The target was the CapR homology domain-containing protein from Vibrio cholerae.

Target sequence: MKITRLQREFIGEQFHTPKGGTLTVTGITDQTSGRNAVFTLECSICSVDEVLFPDGFASTKSNLVCNQRVPCPCSGRYKYSPNQYHILVQRNCVQKGYTLLEFGAESGEWFGASKTPITLLNPKTGRTWTTTVYGFLNT

Starting minibinder: QQELNGKGSAKTRRRRAAEEMYLAATRLFQKAIRELRKREKPGSESFLAIHAFIRKHYLAFVSLLQ

Backbone model:
């Protein structure tokens, strides 16, 4: 992959996040968004969770500098992947004393967090119920 | 070629392996409890004892991934 001098010089740049963290540009990928190079970032708050964010975050220089977009969960615009939602739901179940019996539809298809079902068990009472990923995480 | 992705790639592969191991262990835990539910009545003393044993070992394992 060929990179420009200006792209190399952007590595190490830092930006503040709404939750008081610091985003640092750590590298560049082979991928582009339109005509823009995609850089990798680490957030001082979010990236401490290496299980949830093993790849860090990604953005373009234009989004970081010109549009001031925050590519980590410090922003409410962050979109979790299905695997990240699975981790979040599992952790939430552990915290609440529930057991996650099934994540997602029987087909394995992802319908988005608002529509994708999960099946829960309260092991103490034996009750099971179904809700959505988003519904559960926002209760 | 390796130098361009060296430290970042090795670190990323280790972190990705940890995420994949977490999810694999989580899926096995969920499957184990689904199987337990077929054999023991949920909420019974035997169910609770076996569930707590499986949960304890699952949590101990996933704690090693942080």
């Amino acid at each position: 992959m060929k990179i420009t001098r200006l792209q190399r010089e952007f590595i190490g740049e830092q930006f503040h996040t709404p939750k008081g963290g610091t985003l640092t540009v750590t590298g560049i990928t082979d991928q582009t968004s339109g005509r823009n190079a995609v850089f990798t970032l680490e957030c001082s708050i979010c990236s401490v969770d290496e299980v949830l964010f093993p790849d860090g975050f990604a953005s373009t220089k234009s989004n970081l500098v010109c549009n001031q977009r925050v590519p980590c969960p410090c922003s409410g615009r962050y979109k979790y992947s299905p695997n990240q939602y699975h981790i979040l739901v599992q952790r939430n179940c552990v915290q609440k004393g529930y057991t996650l019996l099934e994540f997602g539809a029987e087909s394995g298809e992802w319908f988005g967090a608002s529509k994708t079902p999960i099946t829960l068990l309260n092991p103490k009472t034996g009750r099971t119920w179904t809700t959505t990923v988003y519904g559960f995480l926002n209760t | 070629q390796q130098e361009l992705n060296g430290k970042g790639s090795a670190k990323t592969r280790r972190r990705r392996a940890a995420e994949e191991m977490y999810l694999a262990a989580t899926r096995l835990f969920q499957k184990a409890i689904r199987e337990l539910r077929k054999r023991e009545k949920p909420g019974s003393e035997s169910f609770l004892a076996i569930h707590a044993f499986i949960r304890k070992h699952y949590l101990a394992f996933v704690s090693l991934l942080q």

All structures and all shifts in binding described here were computed, and none was checked by experiment.

The first variant, Y58R, scored far below the starting design, which served as the initial reference. Tyr58, on the binder's second helix, had rested against target Gln90 and hydrogen-bonded to it. With arginine the binder could not be placed reliably, which suggested that a flexible, charged chain was a poor substitute for the ring.

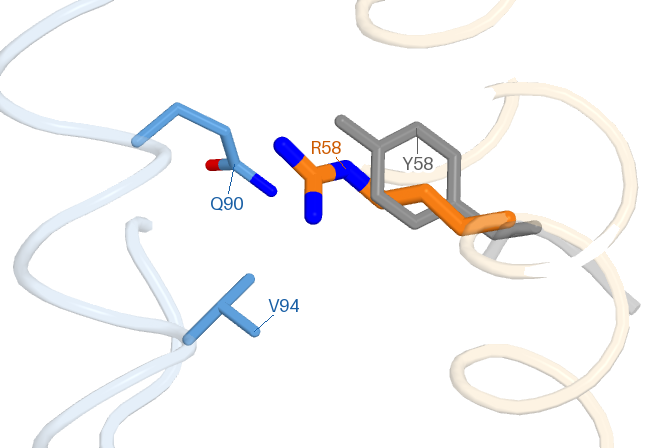
Y58R laid onto the earlier pose, with the old side chain gray, the new one orange, and target Gln90 and Val94 blue. Throughout, dashed lines are the polar contacts of just the one model drawn; only those that persist from model to model count as bonds in the text.

T26D also sent computed binding sharply down. Thr26, on the binder's first helix, had leaned on the same target Gln90, and the variant had no dependable docked position. The likely cost was putting a charge where it would be partly shielded from water.

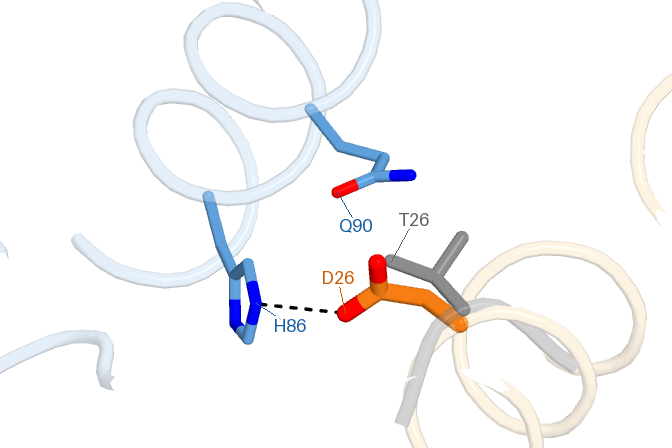
T26D beside target His86 and Gln90.

R37M was predicted to bind more tightly and became the reference. Arg37, on the binder's first helix, had contacted target Leu101, whereas methionine reached both Leu101 and Leu121. A flexible, nonpolar side chain presumably suited these two strand leucines better than a charged one.

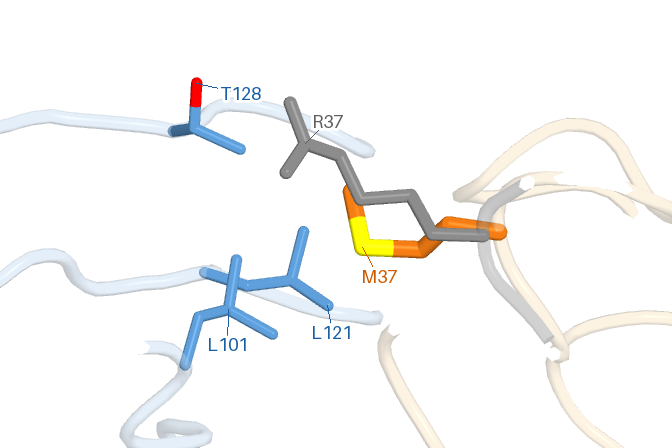
R37M with target Leu101, Leu121 and Thr128.

A17L left computed binding about where it was and was not kept. Neither alanine nor leucine at this first-helix position made lasting contact with the target, so the added bulk apparently had nothing to cover.

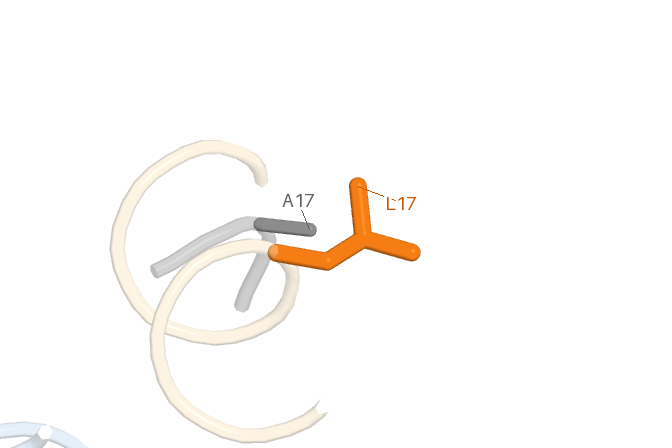
A17L, with no target residue near enough to draw.

With L23V+G43H, the modelled interface deteriorated. Binder Leu23 had lain across Asn83, His86 and Ile87 of a target helix, and the shorter valine lost His86. In the binder's connecting loop, Gly43 had made a backbone hydrogen bond with target Pro123, while histidine only grazed that target loop. Binder Phe47, Leu48 and Arg55 lost contacts too. Either replacement could have been responsible.

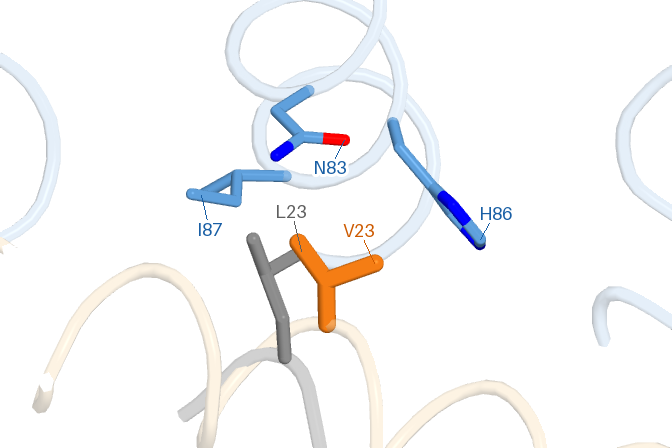
L23V facing target Asn83, His86 and Ile87.

L48Q+Y58S was predicted to bind much more weakly than the reference. Binder Gln48 traded leucine's packing against target Pro123 and Lys124 for a hydrogen bond to the Lys124 backbone, and binder Ser58 fell short of target Gln90. The hydrogen bonds from binder Gly43 and Arg55 also disappeared. The result echoed the earlier loss of the tyrosine, although the two replacements were not separated.

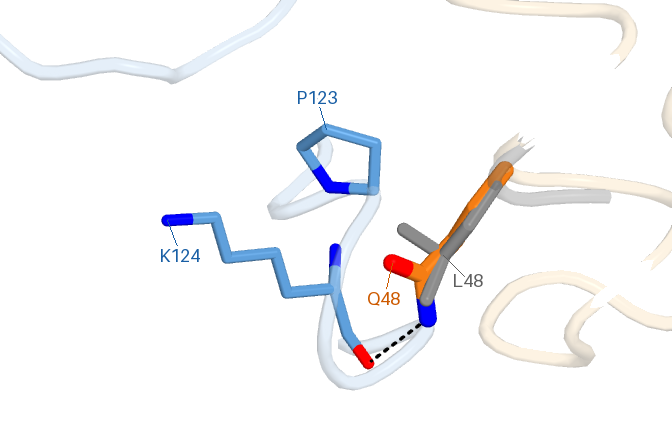
L48Q next to target Pro123 and Lys124.

Computed binding went down with Q30E+M37A. Binder Glu30 kept glutamine's hydrogen bond to target His86 and its contact with Leu100, and added Leu101. Binder Ala37, however, reached neither target leucine that methionine had covered, and binder Arg34 lost a salt bridge to target Glu102. Removing the methionine was a plausible cause, but the new charge may have contributed.

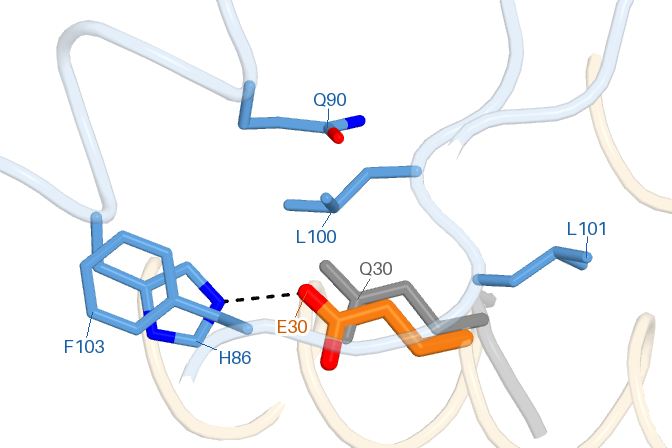
Q30E among target His86, Gln90, Leu100 and Leu101.

R55K scored level with the reference and was set aside. Arg55, on the binder's second helix, had hydrogen-bonded to the backbone of target Val94, which lysine merely brushed. That bond seemed to be worth little by itself.

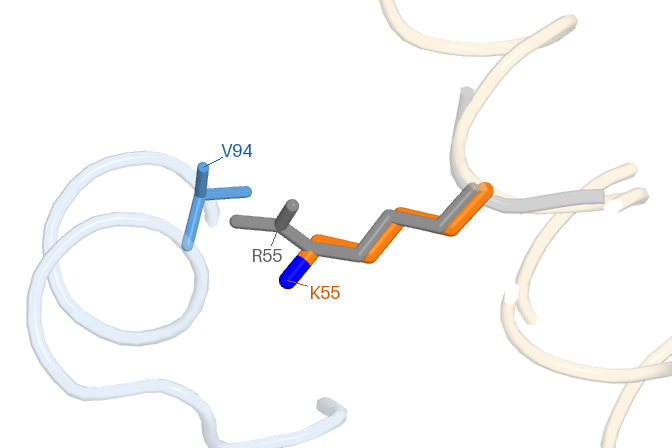
R55K near target Val94.

The modelled interface improved with A10P+E19Q, and both replacements joined R37M in the new reference. Binder position 10 had no persistent contact before or after. Binder Gln19 retained glutamate's contact with target Pro54, reached Ile87 and hydrogen-bonded to the Val51 backbone, while binder Gln30 regained a hydrogen bond to target Gln90. An amide can donate to a backbone carbonyl as a carboxylate cannot, which offered an explanation, though an effect of the proline could not be excluded.

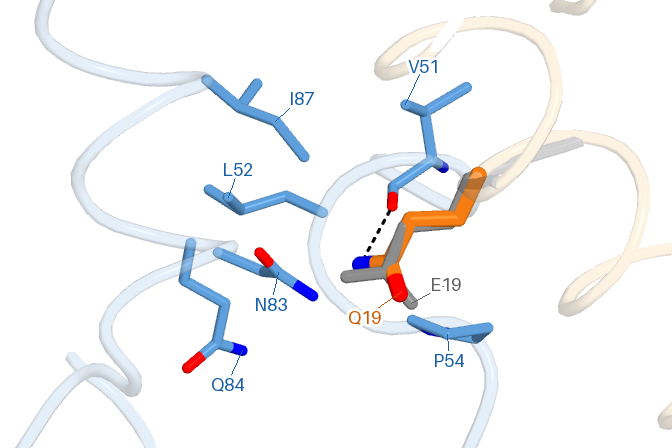
E19Q with target Val51, Pro54, Ile87 and their neighbours.

Y22F+L59V made no appreciable difference to predicted binding, so the reference stood. Binder Phe22 sat against target Val51 and Ile87 as tyrosine had, suggesting that the hydroxyl was dispensable. Binder Val59 gave up most of leucine's contact with target Val94 at no evident cost.

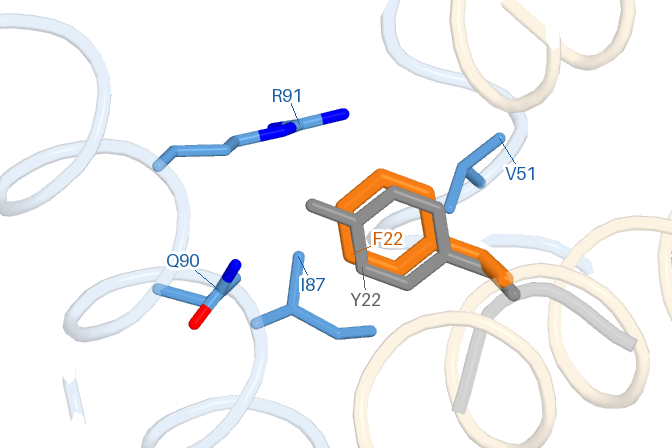
Y22F beside target Val51, Ile87, Gln90 and Arg91.

L4I+R27S scored about the same as the reference and was not adopted. In the binder's N-terminal loop, Leu4 had by then settled against target Ile28, whereas isoleucine only skimmed that area. Binder position 27 was marginal near target His86 with either side chain. The bond between binder Gln30 and target Gln90 lapsed.

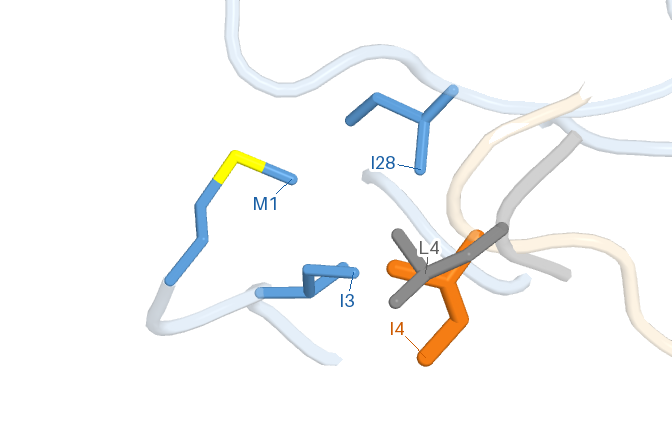
L4I near target Met1, Ile3 and Ile28.

Computed binding held steady with F29I, leaving the reference in place. Phe29, on the binder's first helix, had covered target Thr99, while isoleucine made only a glancing contact with Gln90. A new hydrogen bond from binder Arg27 to target Asn83 may have helped offset the loss.

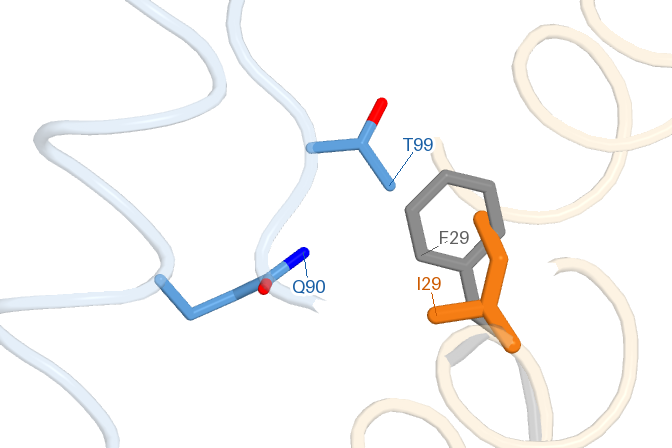
F29I with target Gln90 and Thr99.

N5G+R55H was predicted to bind about as tightly as the reference and was dropped. Binder Gly5 lacked the backbone hydrogen bond that asparagine had made with target Ile28, and binder His55 lacked arginine's bond to target Val94. As with R55K, the latter bond appeared expendable.

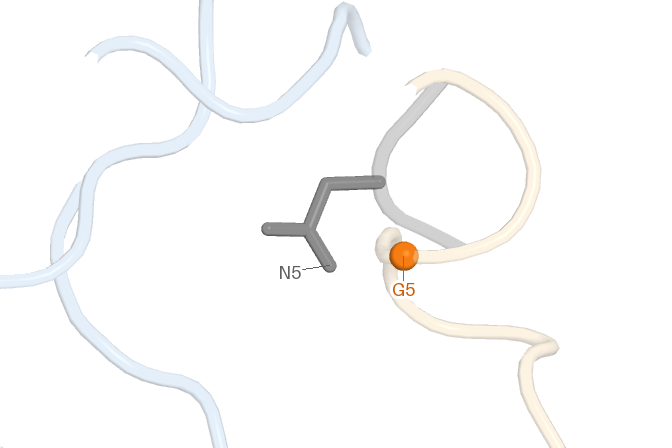
N5G, with the old binder laid onto the new pose and no target residue close enough to show.

Q30Y scored far below the reference. Gln30, on the binder's first helix, had hydrogen-bonded to target His86 and Gln90 while touching Leu100. Tyrosine gave no trustworthy arrangement of the complex, perhaps because the ring was too large for this spot between the target's helix and strand.

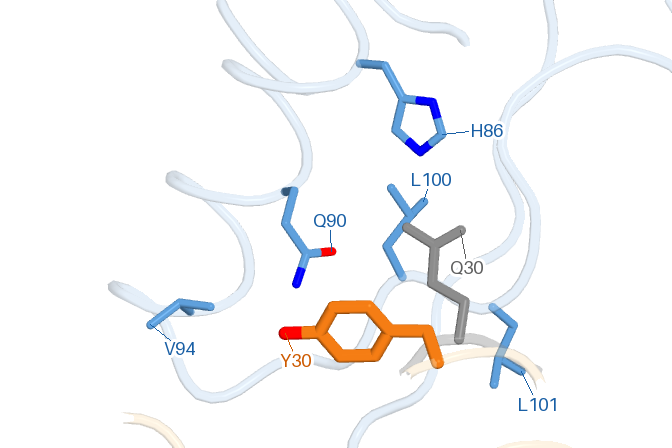
Q30Y laid onto the earlier pose, among target His86, Gln90, Val94, Leu100 and Leu101.

With Q30T, predicted binding was essentially unchanged, and glutamine stayed. Binder Thr30 gave up the bonds to target His86 and Gln90, but hydrogen-bonded to the Leu100 backbone and contacted Leu101. The site thus seemed able to satisfy a modestly sized polar residue in more than one way.

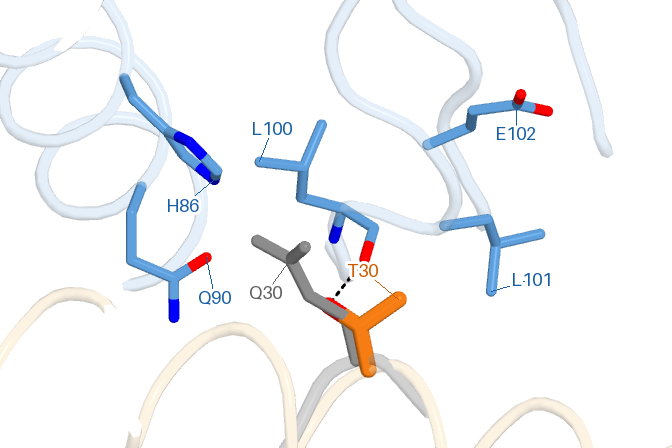
Q30T with target His86, Gln90, Leu100, Leu101 and Glu102.

L4I+R16K roughly matched the reference in computed binding and did not displace it. Binder Ile4 again sat more loosely on target Ile28 than leucine had. Binder Lys16 preserved arginine's salt bridge to target Asp55 and also touched Pro54, so either positive side chain appeared to serve.

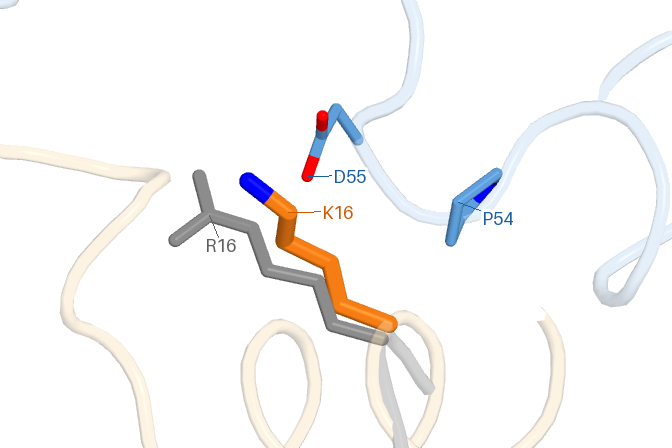
R16K beside target Pro54 and Asp55.

E3K+Q19S scored neither clearly above nor below the reference and was not retained. Reversing the charge of binder Glu3 removed its salt bridge to target Arg8. Binder Ser19 lost target Ile87 but kept Pro54 and the hydrogen bond to the Val51 backbone, consistent with a neutral donor mattering more here than length.

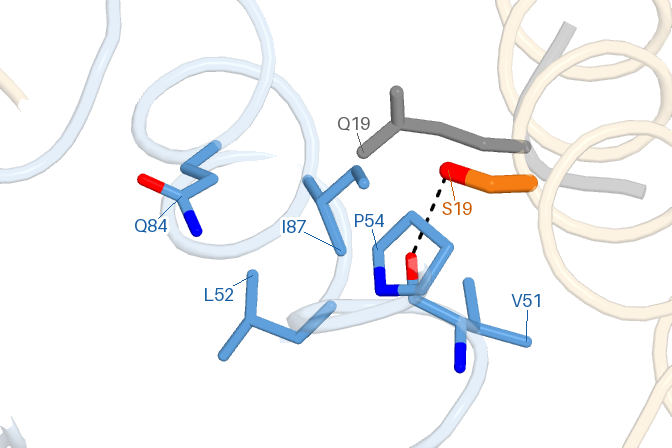
Q19S with target Val51, Leu52, Pro54, Gln84 and Ile87.

Y22E had little net effect on predicted binding, and tyrosine remained. Binder Glu22 still touched target Val51 but exchanged the ring's contact with Ile87 for a salt bridge to Arg91. Elsewhere, binder Gln19 gained a hydrogen bond to the backbone of target Leu52, while binder Arg15 lost its bridge to target Glu42. Gains and losses may simply have cancelled.

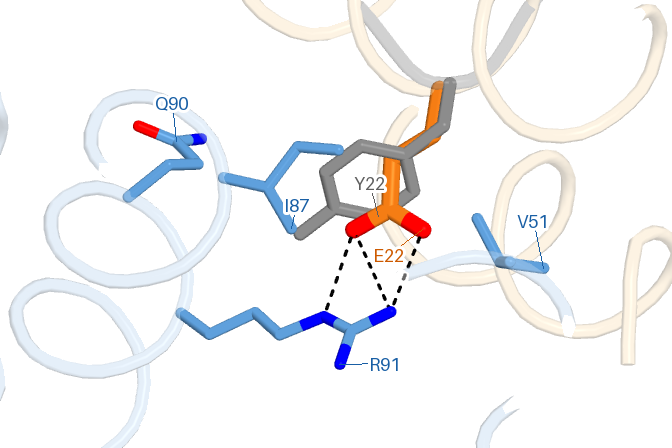
Y22E facing target Val51, Ile87, Gln90 and Arg91.

N5W scored on a par with the reference and was not carried forward. Binder Trp5 kept asparagine's backbone hydrogen bond with target Ile28 and added contacts with Met1 and Thr29, and binder Lys7 formed a salt bridge to target Asp30. The contacts did not explain why these additions brought no predicted gain.

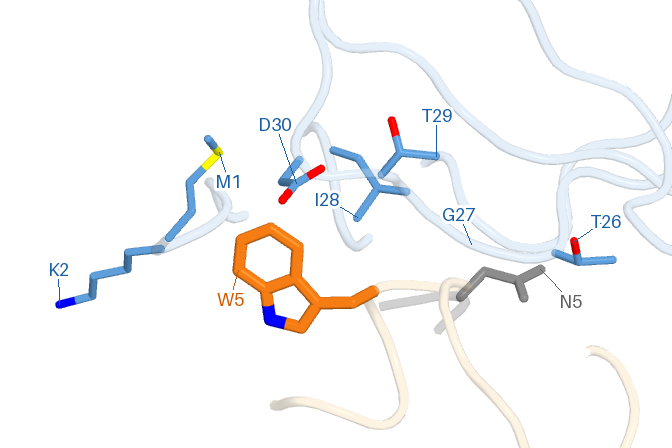
N5W near target Met1, Ile28, Thr29 and Asp30.

The best design overall carried A10P+E19Q+R37M. It was predicted to bind far more tightly than the start, with a confidently modelled interface.

Final minibinder: QQELNGKGSPKTRRRRAAQEMYLAATRLFQKAIRELMKREKPGSESFLAIHAFIRKHYLAFVSLLQ

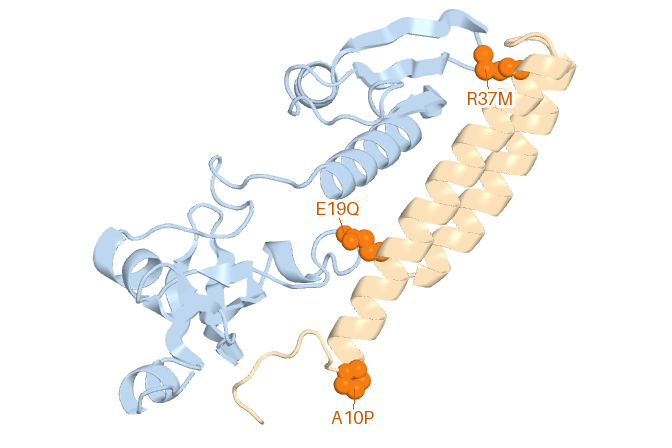
The final complex, with the target pale blue, the binder pale orange and the side chains of A10P+E19Q+R37M as orange spheres.

Taken together, the predictions favored a close fit around target Gln90, provided by binder Thr26, Tyr58 and a modestly sized polar residue, glutamine or threonine, at position 30. To one side, they favored methionine at binder position 37, long and nonpolar enough to cover target Leu101 and Leu121. To the other, they pointed to a neutral hydrogen-bond donor at binder position 19 for the target Val51 backbone, though this was only seen alongside binder Pro10. Binder Leu23, Gly43 and Leu48 looked worth preserving, on the weaker evidence of paired replacements. Binder Arg15 and Arg16 met the target's acidic Glu42, Glu50 and Asp55, but the need for those positive charges went untested.

The binder's N-terminal loop and positions 17, 22, 27, 29, 55 and 59 tolerated the replacements tried without predicted benefit. The predictions argued most strongly against aspartate at binder position 26, tyrosine at 30 and giving up the aromatic side chain at 58.